# Nanobody design against the WH1 domain of Drosophila Still life

The target is the WH1 domain of protein still life, isoform SIF type 1, from Drosophila melanogaster.

Target sequence: RRDGHLLSSFRLWAEVFHVSASGAGTVKWQQVSEDLVPVNITCIQDSPECIFHITAYNSQVDKILDVRLVQPGTRIGQASECFVYWKDPMTNDTWGLNFTSPIDAKQFRECCSPSFKFS

Starting nanobody, numbered sequentially: EVQLVESGGGVVQPGGSLRLSCAASGFTFSDALMSWVRQAPGKGPEWVSYILSDGILIRYADSVKGRFTISRDNSKNTLYLQMNSLRPEDTALYYCAKPGGPGAPSDSDLSSQGTLVTVSS

Predicted starting complex, target first:
């Protein structure tokens, strides 16, 4: 909340991936978005832990990403300047976002910080 | 040149242990999703475990969970598989693999040649 009353929301454009592991020996980053999609990041709780609701939809309005990221406690890894990932502990799925620029990747990590700050 | 070179295979008795290593070169190892795959004689390949670039996000096939441990040392560009409580059904050619980057064609994947692990009395 601004002044402690409202929680923040943020939108970044990314390609959405998850790790696909098949019994036939293939492990890969599987793209679940056709192209770039708006990824919505909403802080839905800031105490006692921060919970971020991360959602995305395809062009047919099917939900292709719908996860909660809890801080502190969730490591957000980076596979390139533009590619970040994390594991959903509830489903054990690993999700990845490929941004168009390193600025957006950095912004994602900052938006999912336990201490969101006003500018 | 991009390379994956594995080592550590051999013959052990049931209940024994082995540690496999996979040395990587020619790409940014610290950014890569890495996996171990095995192929038993006469069978298709089966993924064993994978590990994300941070060395913490890890997954195992149910058949090895609790017995095998994947790890990586990004300062040495090396992937490891510690195999404990080995069983005869773990007998296979084990190799390490690096998939292509996100969205890349599957034929951009890289695998090592493999090291044979035989579990028999």
């Amino acid at each position: 909340r601004r002044d402690g009353h409202l929680l923040s929301s943020f939108r970044l454009w990314a390609e959405v991936f998850h790790v696909s592991a098949s019994g036939a020996g293939t492990v890969k980053w599987q793209q679940v978005s056709e192209d770039l999609v708006p990824v919505n990041i909403t802080c839905i709780q800031d105490s006692p832990e921060c919970i971020f609701h991360i959602t995305a939809y395809n062009s047919q309005v099917d939900k292709i990403l719908d996860v909660r990221l809890v801080q502190p406690g969730t490591r957000i890894g980076q596979a390139s300047e533009c590619f970040v990932y994390w594991k959903d502990p509830m489903t054990n799925d690993t999700w990845g976002l490929n941004f168009t620029s390193p600025i957006d990747a950095k912004q994602f990590r900052e938006c999912c910080s336990p201490s969101f700050k006003f500018s | 040149e991009v390379q994956l070179v594995e080592s550590g295979g051999g013959v052990v008795q049931p209940g024994g242990s082995l540690r496999l290593s996979c040395a990587a070169s020619g790409f940014t190892f610290s950014d890569a999703l890495m996996s171990w795959v095995r192929q038993a004689p006469g069978k298709g390949p089966e993924w064993v475990s994978y590990i994300l670039s941070d060395g913490i996000l890890i997954r195992y096939a149910d058949s090895v969970k609790g017995r095998f441990t994947i790890s990586r040392d990004n300062s040495k560009n090396t992937l490891y598989l510690q195999m404990n409580s080995l069983r005869p059904e773990d007998t296979a050619l084990y190799y390490c693999a690096k998939p292509g980057g996100p969205g890349a064609p599957s034929d951009s994947d890289l695998s090592s040649q493999g090291t044979l692990v035989t579990v028999s009395s």

All structures and binding effects described here come from computation, and none has been measured.

## The three binding loops

The first design mutates the binder's Leu33 to Met in CDR1, and Pro99 to Ile and Pro102 to Ile in CDR3. It ranks far lower than the starting nanobody, which is the initial reference. Originally Leu33 and Pro99 lie against target Val27 and Lys28, while Pro102 meets the target's aromatic Phe17, Trp29 and Phe83. The mutant cannot be placed reliably, perhaps because the rigid prolines shape the loop.

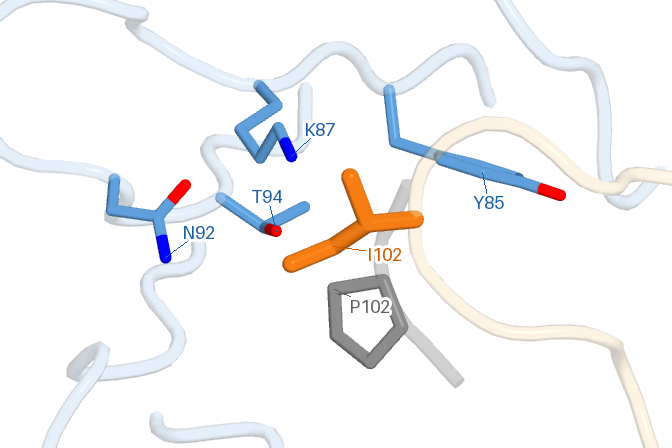
Pro102 to Ile near target Tyr85 and Lys87, with the old binder overlaid on the new pose (old side chain gray, new orange, target blue). Throughout, dashed lines are the polar contacts of just the one model drawn; a bond that most other predictions lack is treated as absent in the text.

Leu33 to Asp, with Ser53 to Gly and Asp54 to Glu in CDR2, is predicted to weaken binding. Asp33 leaves the target's Val19, Val27 and Trp29, a nonpolar surface that probably suits a charge poorly. Gly53 loses the hydrogen bond to target Tyr85 and the binder shifts, although Glu54 keeps the salt bridge to target Arg75.

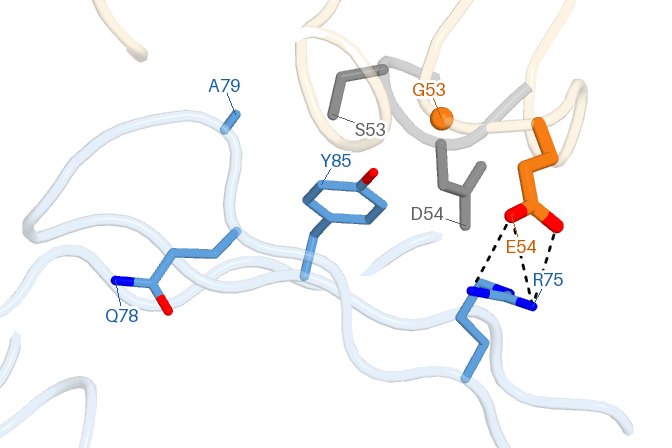
Asp54 to Glu and Ser53 to Gly, with target Arg75 and Tyr85.

With Leu52 to Phe, Pro99 to Phe and Pro102 to Trp, computed binding goes down sharply. In the reference, Leu52 sits among target Trp29, Tyr85 and Thr94. The larger rings may not fit, but there is no dependable structure to confirm this.

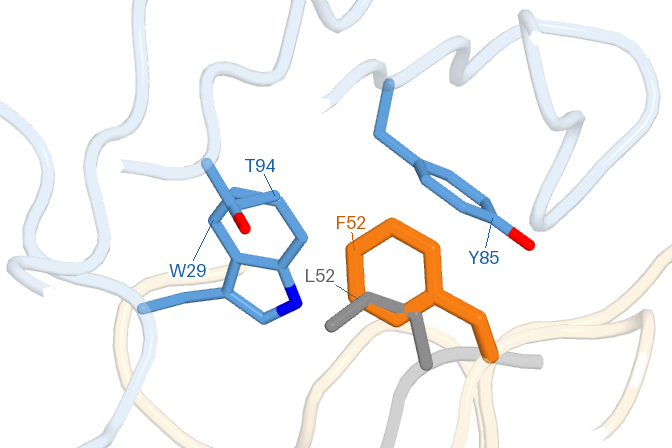
Leu52 to Phe, with target Trp29, Tyr85 and Thr94.

Combining Asp31 to Leu, Asp54 to Leu and Leu57 to Val ranks lower. Leu31 extends its contact from target Ala79 to Gln78 and Ser80, but Leu54 gives up the salt bridge to target Arg75 and the backbone hydrogen bond to Tyr85. Val57 trades the target's Tyr85 to Lys87 stretch for Thr94. These losses plausibly outweigh the added packing.

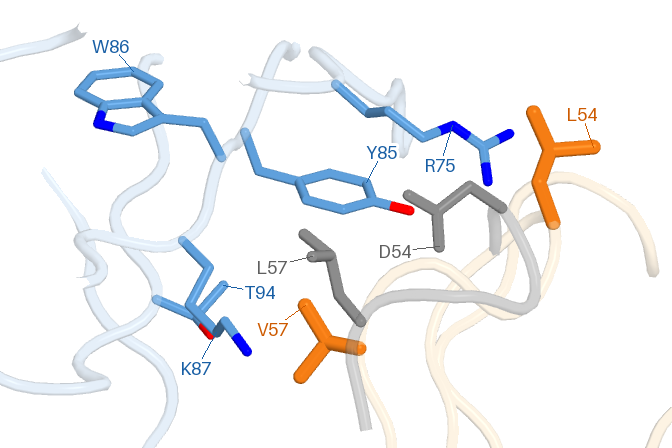
Leu57 to Val and Asp54 to Leu, with target Arg75, Tyr85 and Thr94.

Asp31 to Gln, Leu52 to Tyr and Pro102 to Ile are predicted to destabilize the complex greatly. The binding mode is uncertain, so contacts offer no explanation, but the design again alters both Leu52 and Pro102, which normally touch target Trp29.

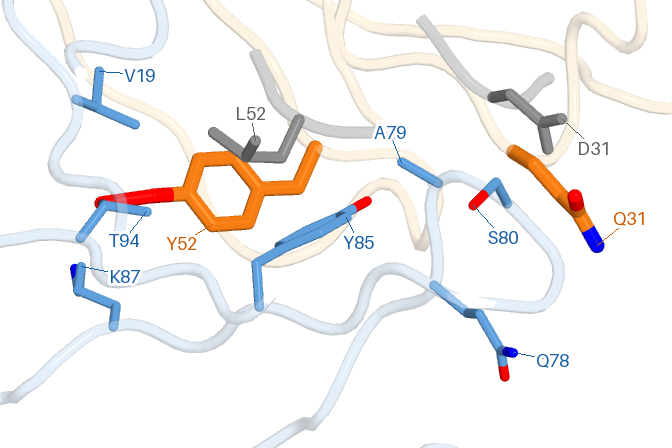
Leu52 to Tyr and Asp31 to Gln, with target Ala79 and Tyr85.

## The target surface from Arg75 to Lys87

Asp54 to Glu, Ile56 to Trp and Leu57 to Ala, all in CDR2, are predicted to strengthen binding greatly, and this design becomes the reference. Where Ile56 touches only target Arg75, Trp56 also covers Ile76, Gly77 and Tyr85. A flat indole probably suits the backbone left exposed at a glycine.

Glu54 exchanges the salt bridge for contact with target Gly77 and a hydrogen bond to the Gln78 backbone. Ala57 sheds most of the leucine's packing, while the backbone of neighbouring Ile58 gains a hydrogen bond to target Lys87.

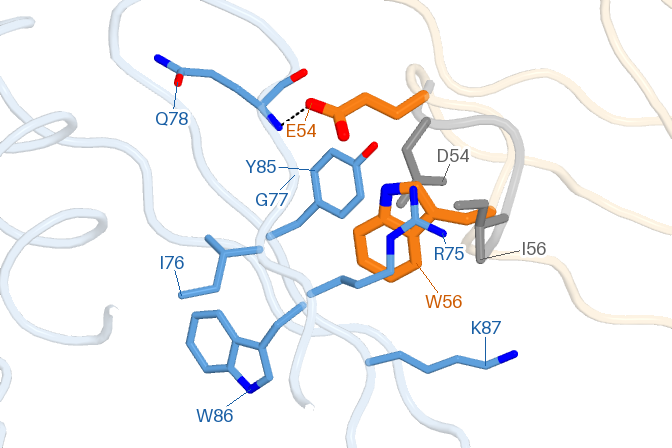
Asp54 to Glu and Ile56 to Trp, with target Arg75, Gly77, Gln78 and Tyr85.

Adding Asp31 to Glu, Gly103 to Phe and Asp107 to Glu makes computed binding go up, and all three are carried forward. Gly103 hardly reaches the target, whereas Phe103 rests on its Ala79, Ser80 and Phe83, plausibly burying more nonpolar surface. Glu31 adds contact with target Ser80, and Glu107 has no lasting partner.

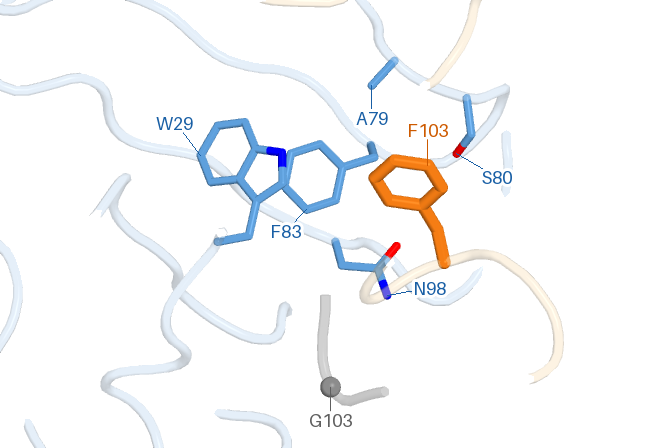
Gly103 to Phe near target Ala79, Ser80 and Phe83, with the old binder overlaid on the new pose.

Reverting Glu54 to Asp, Trp56 to Ile and Phe103 to Gly is predicted to be very damaging. Asp54 hydrogen bonds to target Tyr85 but misses the Gln78 backbone. Neither it nor Ile56 covers target Gly77, and the phenylalanine's packing disappears. The shorter side chains appear unable to span this surface.

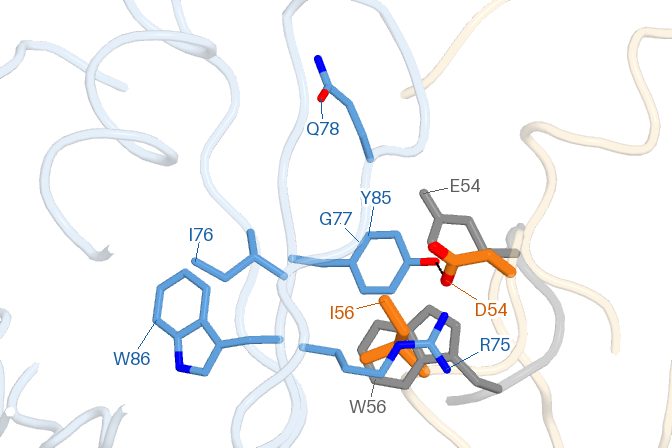
Trp56 to Ile and Glu54 to Asp, with target Gly77, Gln78 and Tyr85.

A design with Glu31 to Asp, Ser53 to Gly and Trp56 to Ile ranks lower. Glycine lacks the hydroxyl of Ser53, and the hydrogen bonds to target Tyr85 and the Gln78 backbone are lost. Ile56 no longer reaches target Ile76 or Gly77. Even the unchanged Glu54 loses its hydrogen bonds, suggesting that these CDR2 residues position one another.

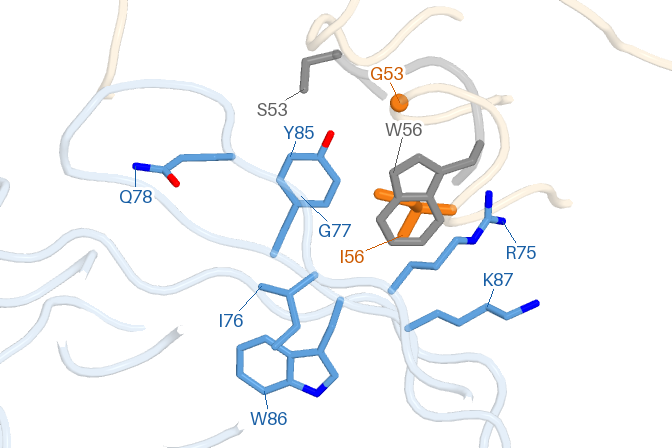
Trp56 to Ile and Ser53 to Gly, with target Arg75, Gly77, Gln78 and Tyr85.

## The periphery and the strands around target Val27

Ser30 to Arg, Pro105 to Asp and Asp109 to Asn are predicted to be tolerated, with essentially no change, so the reference stays. None of these positions holds a persistent target contact before or after, which may explain why the altered charges matter little.

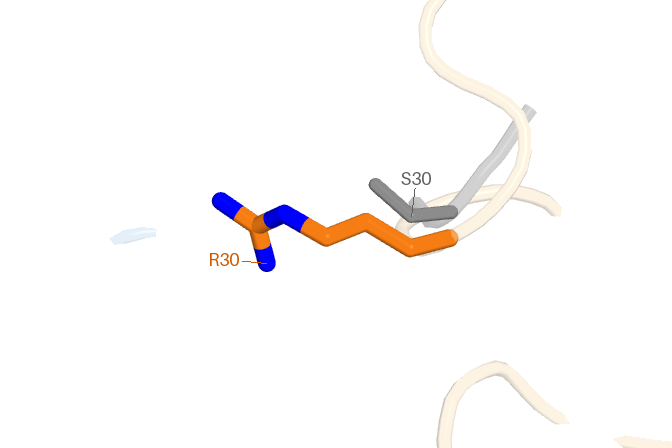
Ser30 to Arg, with no target residue close enough to draw.

Computed binding falls steeply with Leu33 to Ile, Ser35 to Ile and Phe103 to Val. In the reference, Leu33 and Ser35 both meet target Val27. Branching near the backbone could crowd that spot, and valine has less reach than phenylalanine toward target Phe83. The mutant yields no trustworthy arrangement in which to check either idea.

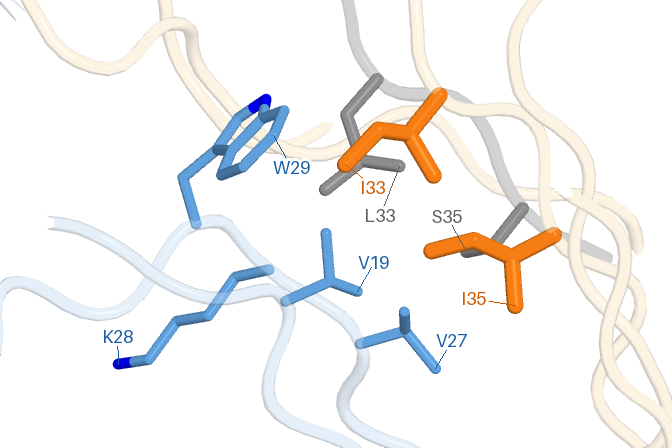
Leu33 to Ile and Ser35 to Ile, with target Val19, Val27, Lys28 and Trp29.

Tyr50 to Val, Ser53 to Phe and Glu54 to Leu together rank far lower. The model settles on no clear complex. The mutations remove the ring lying over target Val19, Ala21 and Val27, along with the polar side chains that engage the target's Gln78 backbone, and either loss could matter.

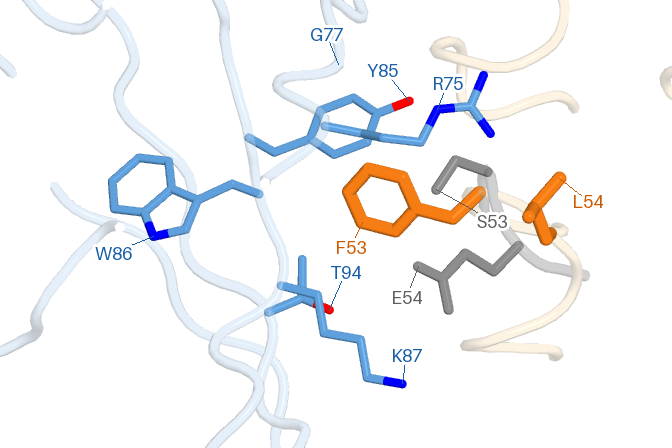
Ser53 to Phe and Glu54 to Leu near target Arg75, Gly77 and Tyr85, with the old binder overlaid on the new pose.

Glu31 to Met, Tyr50 to Ile and Ser53 to Phe are predicted to weaken binding severely. Met31 keeps the glutamate's contacts, but Ile50 retains only target Val27. Phe53 lies against target Trp29, Ala79 and Tyr85 without the serine's hydrogen bonds, and the binder's Leu33 and Ser35 come off target Val27. Extra aromatic contact apparently does not compensate.

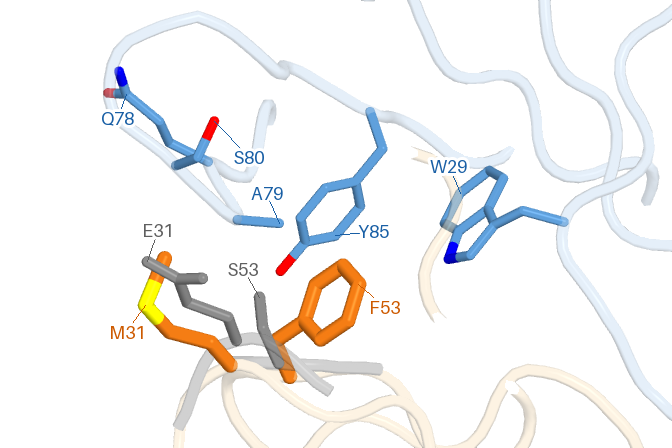
Ser53 to Phe and Glu31 to Met, with target Trp29, Ala79 and Tyr85.

## CDR3 and its neighbours

Mutating Glu54 to Gln, Arg59 to Leu and Pro102 to Met is predicted to destabilize the complex markedly. The new contacts cannot be assigned with confidence. Since Arg59 only grazes target Asn92 and Asp93 in the reference, the more closely engaged Glu54 and Pro102 seem the likelier sources of the loss.

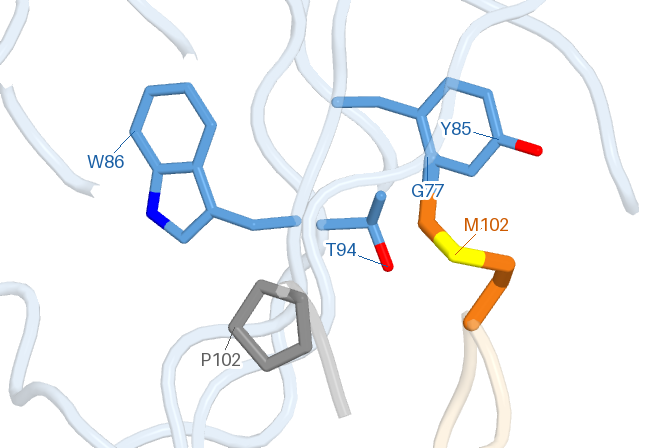
Pro102 to Met near target Gly77, Tyr85 and Trp86, with the old binder overlaid on the new pose.

With Gly101 to Ser, Ala104 to Asn and Asp109 to Asn, the design ranks slightly higher and becomes the reference. Neither the old nor the new residues touch the target consistently. Binder Leu33 regains contact with target Val19, but the contacts do not clearly account for the small gain.

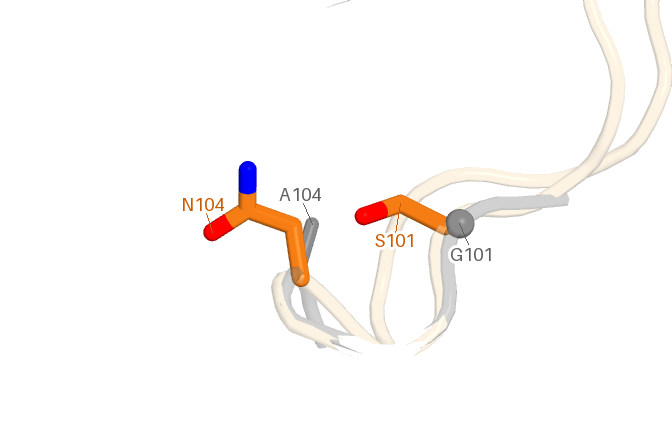
Gly101 to Ser and Ala104 to Asn, with no target residue close enough to draw.

Trp56 to Glu, Pro102 to Trp and Phe103 to Thr are predicted to be highly damaging. No credible placement emerges. The design strips away the rings covering target Gly77 and Ala79 and puts a bulky group where proline meets the target's aromatics, so several causes are plausible.

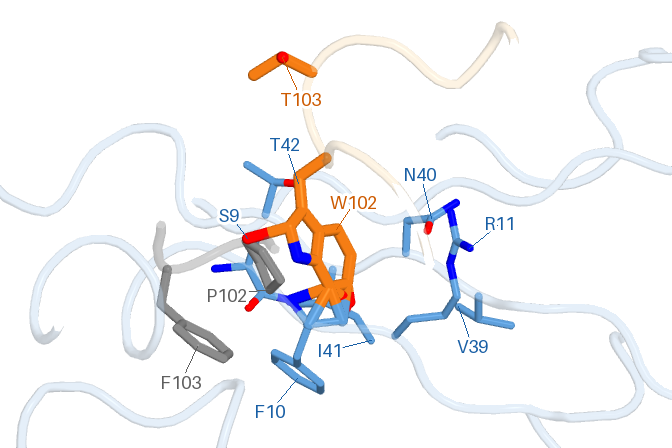
Pro102 to Trp and Phe103 to Thr near target Phe10, Arg11 and Ile41, with the old binder overlaid on the new pose.

## CDR2 beside target Gly77 and Tyr85

After Ser53 to Gly, Trp56 to Ile and Ala57 to Leu, computed binding goes far down. Leu57 recovers packing along target Tyr85, Trp86 and Lys87 and also meets Thr94. However, Ile56 holds only target Arg75, and neither Gly53 nor Glu54 bonds to the target's Gln78 backbone. Filling out position 57 seems a poor substitute for those interactions.

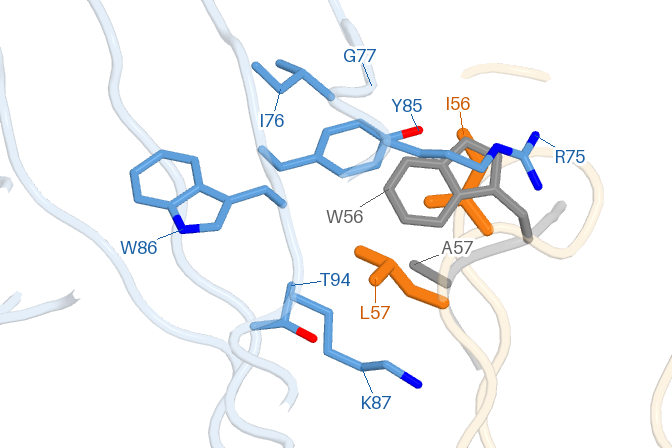
Trp56 to Ile and Ala57 to Leu, with target Arg75, Gly77, Tyr85 and Lys87.

Trp56 to Ile, Ser108 to Ala and Asn109 to Asp rank far lower. Ile56 keeps target Arg75 and Tyr85 but loses Ile76 and Gly77, and binder Leu33 parts from target Trp29. Positions 108 and 109 have no regular target partner, so the missing tryptophan is the most likely cause, although it is not changed alone.

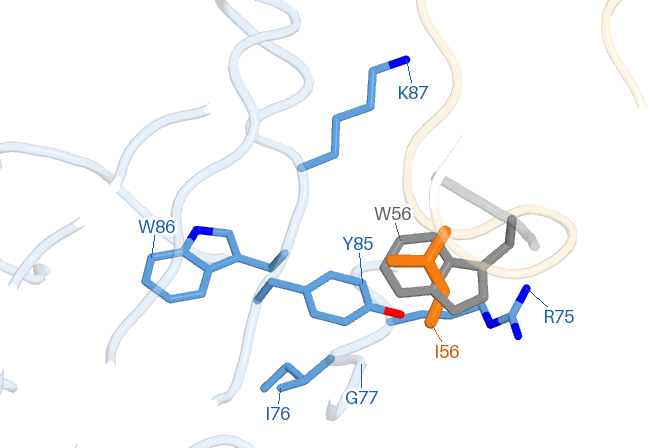
Trp56 to Ile, with target Arg75, Ile76, Gly77 and Tyr85.

## The whole interface

The best design ranks far higher than the start and has a confidently predicted interface. It carries Asp31 to Glu, Asp54 to Glu, Ile56 to Trp, Leu57 to Ala, Gly101 to Ser, Gly103 to Phe, Ala104 to Asn, Asp107 to Glu and Asp109 to Asn.

Final sequence: EVQLVESGGGVVQPGGSLRLSCAASGFTFSEALMSWVRQAPGKGPEWVSYILSEGWAIRYADSVKGRFTISRDNSKNTLYLQMNSLRPEDTALYYCAKPGSPFNPSESNLSSQGTLVTVSS

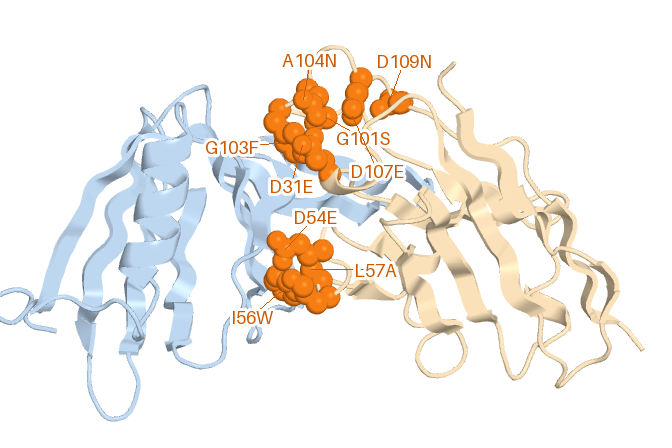
The final complex, with the target pale blue, the binder pale orange and side chains that differ from the start as orange spheres.

The predictions favor a broad aromatic side chain at binder position 56, with Trp covering target Arg75 to Gly77 and Tyr85. Beside it they favor polar Ser53 and Glu54, which hydrogen bond to target Tyr85 and the Gln78 backbone. In that setting, a small Ala57 suffices and the salt bridge to target Arg75 is dispensable. In CDR3, they favor Phe103 over target Ala79, Ser80 and Phe83, with compact Pro102 against Phe17, Trp29 and Phe83. The surface around target Val27 appears best served by the original Leu33, Ser35, Tyr50 and Pro99, alongside the framework's Trp47.

The predictions argue against shrinking Trp56 or Tyr50, putting Gly or Phe at 53, enlarging Leu52 to an aromatic, and replacing Leu33, Pro99 or Phe103. Every design that replaces Pro102 loses a well-defined binding mode. Because the mutations come in groups, these preferences for individual positions remain inferences.